Exploring a nanobody interface with a phage protein

The target is a phage protein with this sequence: MNSNTKQFIYDIQQRKNNYMENGLIAIQHPKKEQSEQVIQNIVEKMDMMISLVTTYMAIESESMKELKELQEEIIHAQAYIQKRKFEETQR

The starting binder is a nanobody (VHH) with this sequence: QVQLQESGGGSVQAGGSLRLSCVASGSISNIRNMDWYRQAPGKQRELVAGIFRGDFILYGDFVKGRFTISRDNAKNTVYLQMDSLKPEDTAVYYCAALKKLSLLTYKHYWGHGTQVTVSS

Predicted structure:
Amino acid sequence: MNSNTKQFIYDIQQRKNNYMENGLIAIQHPKKEQSEQVIQNIVEKMDMMISLVTTYMAIESESMKELKELQEEIIHAQAYIQKRKFEETQR
Amino acid sequence: QVQLQESGGGSVQAGGSLRLSCVASGSISNIRNMDWYRQAPGKQRELVAGIFRGDFILYGDFVKGRFTISRDNAKNTVYLQMDSLKPEDTAVYYCAALKKLSLLTYKHYWGHGTQVTVSS
Repeated sequence: MNSNTKQFIYDIQQRKNNYMENGLIAIQHPKKEQSEQVIQNIVEKMDMMISLVTTYMAIESESMKELKELQEEIIHAQAYIQKRKFEETQR
Repeated sequence: QVQLQESGGGSVQAGGSLRLSCVASGSISNIRNMDWYRQAPGKQRELVAGIFRGDFILYGDFVKGRFTISRDNAKNTVYLQMDSLKPEDTAVYYCAALKKLSLLTYKHYWGHGTQVTVSS
């Protein structure tokens, strides 16, 4: 795996972890309008990261396993935040 | 189902320009980005340009300001303006769209490609 691909994966992983942490904090403030906007922005940023990783996978064969694992991590993190947001709005 | 139709390809002399178009039709809701890729014979496919939600744009390193991606506000058409064309730009150019199908599922849809040939 070349150094540019390693750096890309590392940068995306750091952003994913930061957005996950911020998303969980925002979920702890249920029924606040500001929290819903923060969660929506996080979901949109995760969509962008999924799009970037998927685009990278369309042209990268050497690091496909690592890129696929990263893509799946972001997809599942986003789904978890949306599920938690939905559950909080049902209460 | 998303259908993508490219047009605008052709032959041009080095230093010339071409504009490619890609029209998306079908179930186009939840498209996250639309991209241009190219593939020359015997080479791997490479990203030329992508346009994402919020008008974020990505270019392949080889573009170096020569190409511009844009889209129509009607949101069904993406363009690639290619200026200062070189013989090494000769390839089939493909339009692609990434659609979110569900919480866990994304799918690429591909056009059939349009040939660009640049003569020296």

Residues are numbered sequentially along each chain, not by an antibody scheme. The site is mostly helical, running from target D47 through M48, I50, S51, L52, T54 and T55 to A58 and the loop residue I59, with I75 and Q78 on another helical stretch. The nanobody meets it with all three binding loops, CDR1 to CDR3, and part of its framework.

Every structure and binding verdict here comes from computation, not experiment. Each candidate is built from and compared with the parent, meaning the best design so far.

Does L58G damage the interface? Yes, predicted binding suffers. In the parent, CDR2 residue L58 rests against target L52, and with glycine there the binder cannot be placed with confidence. Removing the side chain probably costs a useful hydrophobic contact, and leucine stays.

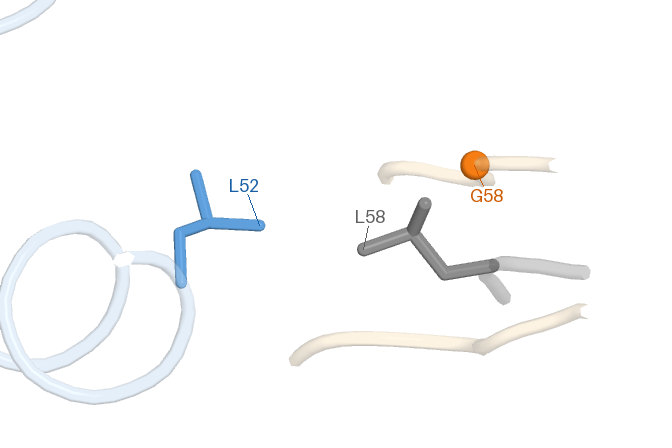
Binder L58G beside target L52, with the old side chain in gray, the new residue in orange and the target in blue. Throughout, dashed lines are the polar contacts of just the one model drawn; only those that persist from model to model count as bonds in the text.

Compared with the parent, does K100S improve modelled binding? No, it declines. K100 in CDR3 forms a salt bridge with target D47 and a hydrogen bond with target Q78, while the serine version has no reliable pose. Short, uncharged serine presumably cannot stand in for lysine, which is kept.

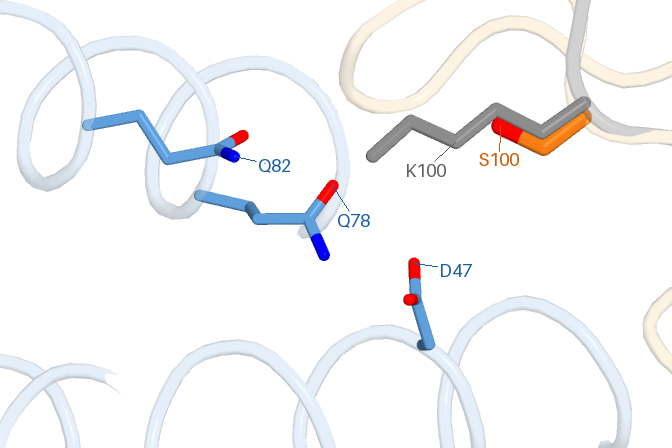
Binder K100S laid onto the parent's pose, near target D47, Q78 and Q82.

Could L104M strengthen the binder's hold? No, predicted binding stays about level. This CDR3 leucine lies against target I75. Methionine also reaches target H76, and binder F56 picks up target L52, but the added contacts bring no clear benefit and the parent is unchanged.

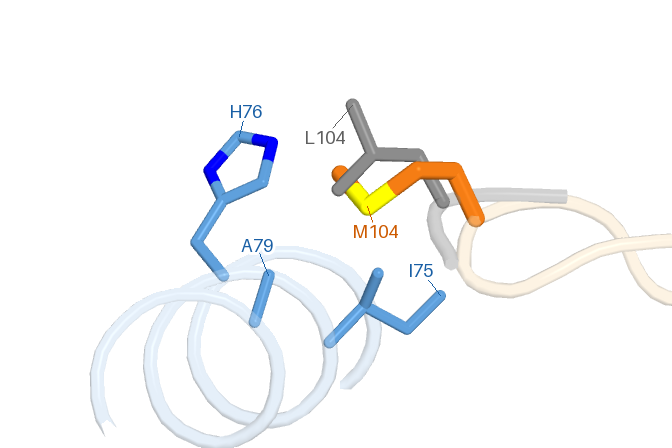
Binder L104M with target I75, H76 and A79.

Is Y106W good or bad for binding? Good, by a large predicted margin. Y106 in CDR3 hydrogen-bonds to target D47 and Q78 and leans on I50 and I75. Tryptophan gives up those hydrogen bonds and lies against D47, I50 and I75, while binder R53 gains a salt bridge to D47. The broader ring may cover this partly hydrophobic surface better. This candidate becomes the parent.

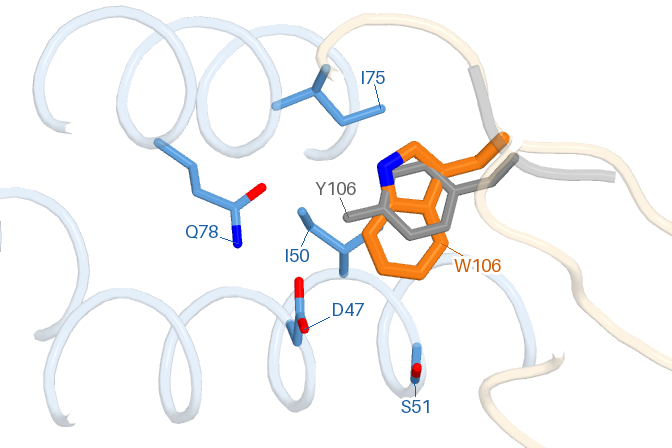
Binder Y106W among target D47, I50, S51, I75 and Q78.

Is K100L a worse binder than the parent? Yes, it is predicted to be far worse. Lysine's links to target D47 and Q78 give way to an uncertain pose. Since both polar serine and hydrophobic leucine fall short, the long, positively charged side chain seems to matter, and it stays.

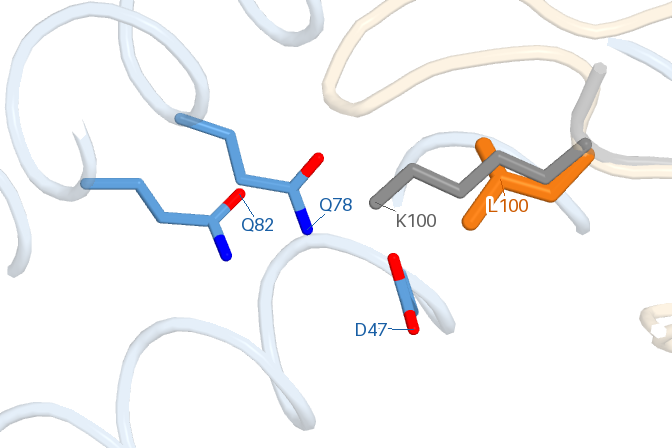
Binder K100L laid onto the parent's pose, near target D47, Q78 and Q82.

Will R53H let the binder engage more strongly? No, it is expected to bind about as strongly. R53 in CDR2 forms a salt bridge with target D47, whereas histidine only grazes D47 and M48, and binder Y37 gains contact with target T55. That bridge appears dispensable, so it probably does not explain the benefit of Y106W. The parent stands.

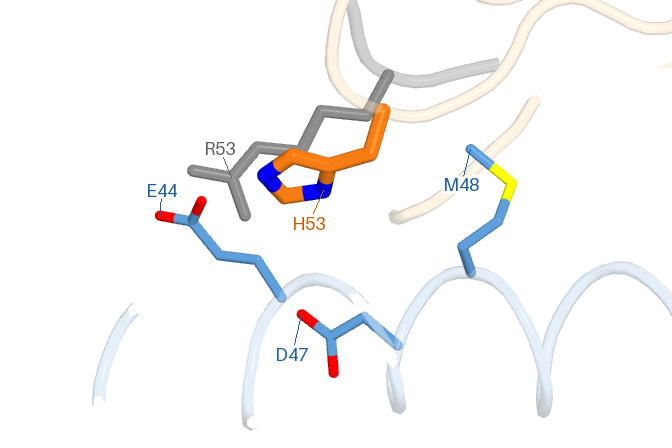
Binder R53H near target E44, D47 and M48.

Does F52A harm the interface? Yes, predicted binding suffers badly. The CDR2 phenylalanine spreads across target M48, S51 and L52, and the alanine version finds no convincing placement. A methyl group is probably too small to cover this largely hydrophobic patch, and F52 is retained.

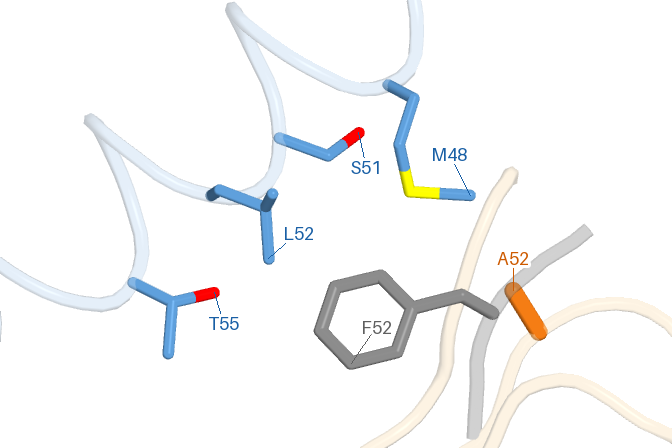
Binder F52A laid onto the parent's pose, with target M48, S51, L52 and T55.

Set against the parent, does L104F bind better? No, computed binding is on a par. In this parent, binder L104 sits against target H76, and phenylalanine extends the contact to A79. As with methionine, touching more of this helix makes little difference, and the mutation is set aside.

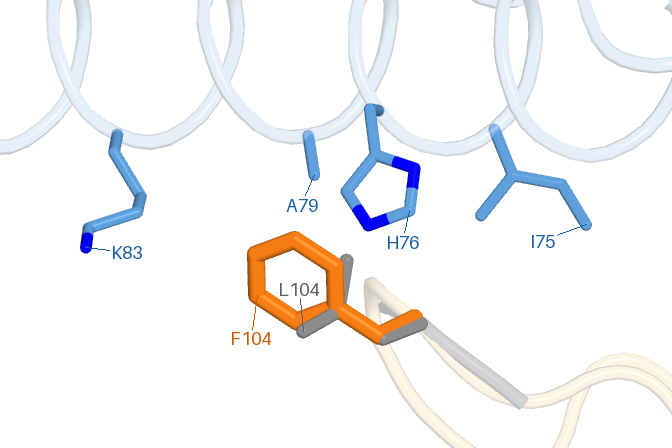
Binder L104F with target I75, H76, A79 and K83.

Could L103P boost binding? Yes, it is predicted to. The CDR3 leucine only brushes target I75, A79 and Q82, and proline similarly skims I75 and A79, so the contacts do not explain the gain. Proline restricts the backbone and might steady the loop. L103P joins Y106W in the new parent.

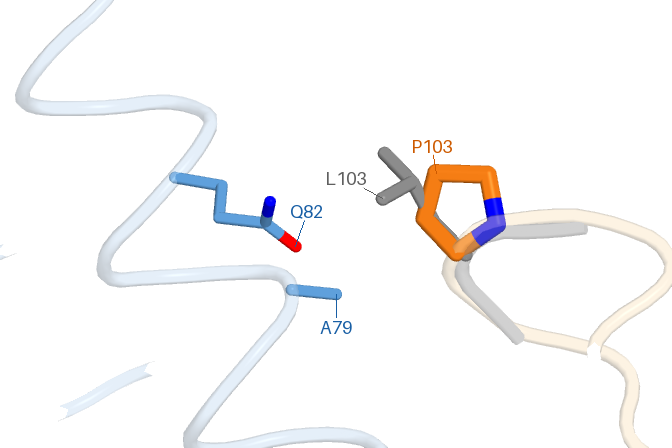
Binder L103P near target A79 and Q82.

Is W106F good or bad for binding? Bad, with a large predicted loss. Tryptophan covers target D47, I50 and I75, while phenylalanine leaves the pose unresolved. An aromatic ring alone seems insufficient, perhaps because this one has neither tryptophan's breadth nor tyrosine's hydroxyl. W106 stays.

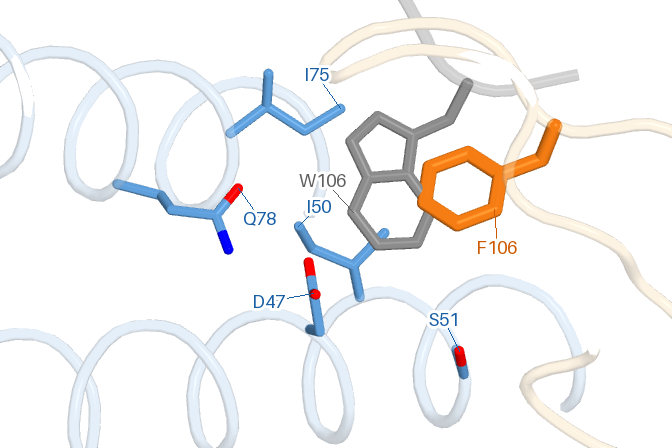
Binder W106F among target D47, I50, S51, I75 and Q78.

Is L98R worse at binding than the parent? Yes, far worse as modelled. L98 in CDR3 nestles against target S51 and T54. Arginine still meets T54 and adds hydrogen bonds to S51 and T55, but the binder shifts. Contacts appear elsewhere, including a salt bridge from binder D55 to target K45, while binder Y37, R45 and L104 lose their respective contacts with target I59, A58 and H76. Accommodating a long, charged side chain may disturb the wider fit, and L98 is kept.

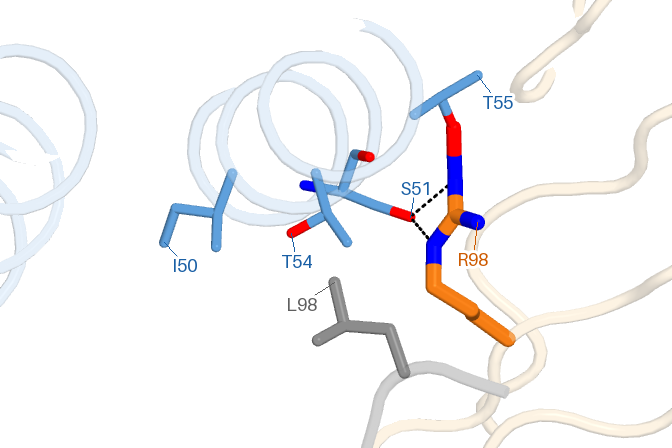
Binder L98R with target I50, S51, T54 and T55.

Will L58F make the binder engage more strongly? No, much less strongly in the prediction. Phenylalanine keeps leucine's contact with target L52 and adds T55, which binder Y37 now lies against too. These contacts do not account for the drop. With glycine also disfavored, the position may need something of leucine's size and shape. The parent is unchanged.

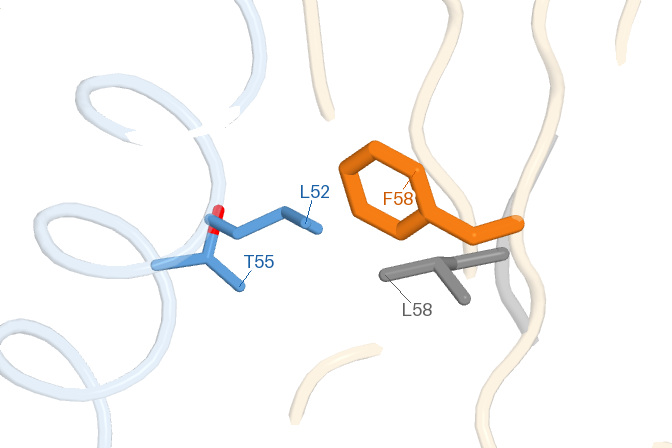
Binder L58F beside target L52 and T55.

Does W106R damage the interface? Yes, predicted binding falls sharply. Arginine forms a salt bridge with target D47, hydrogen-bonds to S51 and still meets I50, but lacks tryptophan's contact with I75. Binder K100 and D35 also lose their respective hydrogen bonds to target Q78 and T55. Pairing charges apparently cannot replace the broad ring, so tryptophan remains.

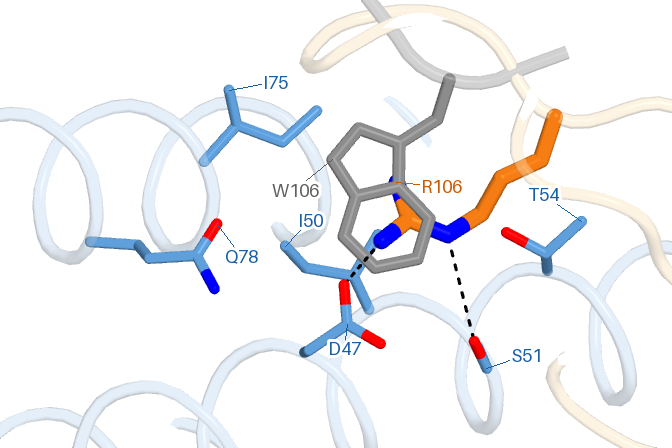
Binder W106R among target D47, I50, S51, T54, I75 and Q78.

Now that the parent carries L103P, does L104F improve binding? No, predicted binding declines. Phenylalanine adds target I75 to leucine's contacts with H76 and A79. Elsewhere, binder R32 no longer rests on target D47, binder D35 loses its hydrogen bond to target T55, and binder N33 switches from target S51 to T55. This mutation is neutral in the earlier parent, so the neighboring proline may make bulk harder to accommodate. It is not carried forward.

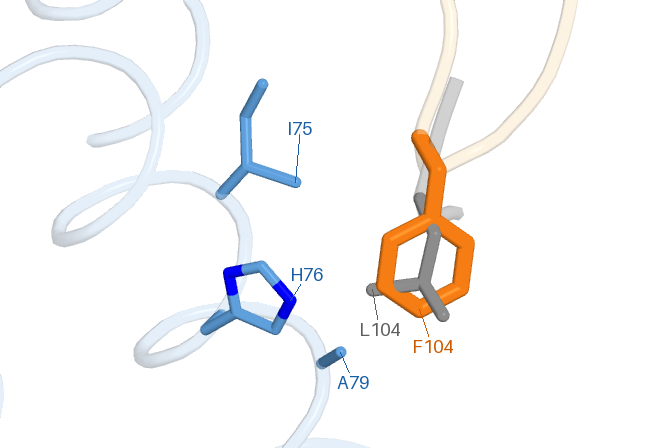
Binder L104F with target I75, H76 and A79.

Could R53I+G54N+L104S boost binding? Yes, computed binding improves. In CDR2, arginine's faint contact with target D47 and M48 gives way to an isoleucine with no consistent partner, while N54 brushes M48 where glycine has no stable contact. In CDR3, serine gives up leucine's contacts with target H76 and A79 and just grazes I75.

Elsewhere, binder W106 gains target S51, and binder N33 moves its hydrogen bond from S51 to T55. Binder R32 loses its salt bridge to target D47, and binder D35 its hydrogen bond to target T55. The contacts offer no clear cause, and no single mutation can take the credit. All three pass into the new parent.

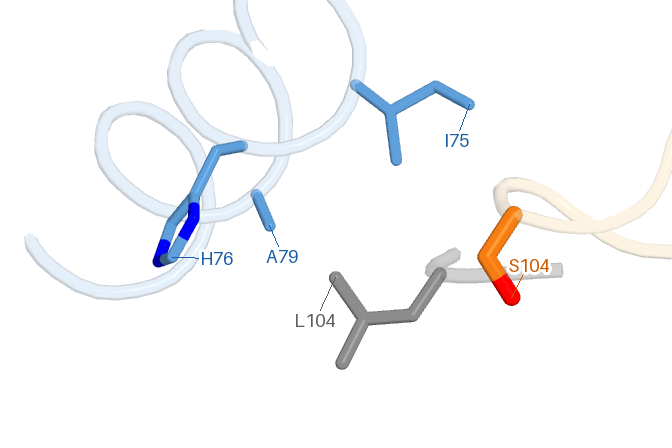
Binder L104S with target I75, H76 and A79.

Is F52Y+L98I+S104E good or bad for binding? Bad, and the predicted loss is large. Tyrosine keeps phenylalanine's contacts with target M48, S51 and L52 and adds a hydrogen bond to T55. Isoleucine lies on target T54 and T55 instead of leucine's S51 and T54, and glutamate, like serine, hardly reaches I75. Binder R32, N33 and D35 regain their earlier polar contacts, so the contacts leave the loss unexplained. The added hydroxyl or altered branching might fit poorly, but the mutations cannot be judged separately. None is kept.

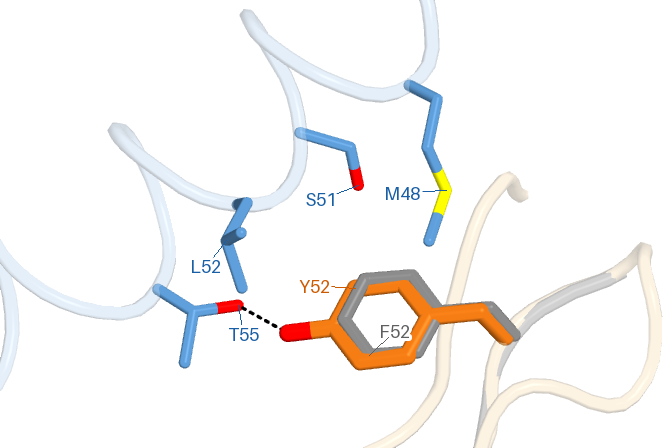
Binder F52Y with target M48, S51, L52 and T55.

Is W106R worse at binding than this newer parent? Yes, it is again predicted to be far worse. Tryptophan here covers target D47, I50 and S51. Arginine reaches the same residues through a salt bridge, nonpolar contact and a hydrogen bond, and binder R32 recovers its bridge to D47. The repeated loss suggests that tryptophan's shape matters more than added polar bonds, and the parent stands.

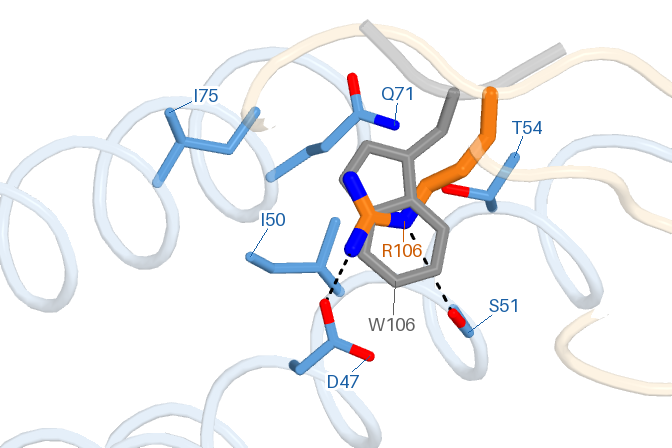
Binder W106R among target D47, I50, S51, T54, Q71 and I75.

The best design overall is R53I+G54N+L103P+L104S+Y106W. It has a confidently modelled interface and is predicted to bind far better than the starting nanobody.

Its sequence is: QVQLQESGGGSVQAGGSLRLSCVASGSISNIRNMDWYRQAPGKQRELVAGIFINDFILYGDFVKGRFTISRDNAKNTVYLQMDSLKPEDTAVYYCAALKKLSPSTWKHYWGHGTQVTVSS

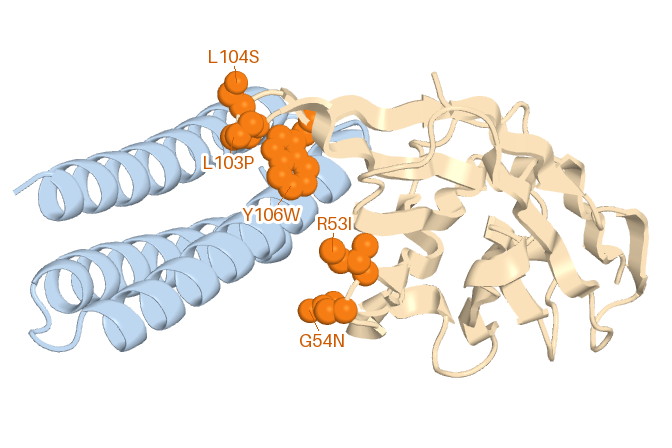
The whole final complex, with the target in pale blue, the binder in pale orange and side chains that differ from the start as orange spheres.

Against this target, the predictions favor close, well-shaped coverage of the helix from D47 to A58. On the binder, that means tryptophan at 106 over target D47, I50 and S51, positively charged lysine at 100 beside D47, and phenylalanine at 52 across M48, S51 and L52. Medium-sized, hydrophobic leucines are favored at binder 58, against target L52, and at binder 98, against target S51 and T54. Binder framework residues Y37, R45, L47 and W110 complete the modelled interface around target T55, A58 and I59, though no mutation tests them.

At the edge, the predictions favor proline at binder 103 and the combination of I53, N54 and S104, despite little direct contact. They disfavor shrinking binder 52 or 58, enlarging 58, removing the charge at 100, putting arginine at 98 or 106, and using phenylalanine at 106. Extra bulk at 104 brings no predicted gain, and a new salt bridge or hydrogen bond is not in itself a sign of a better design.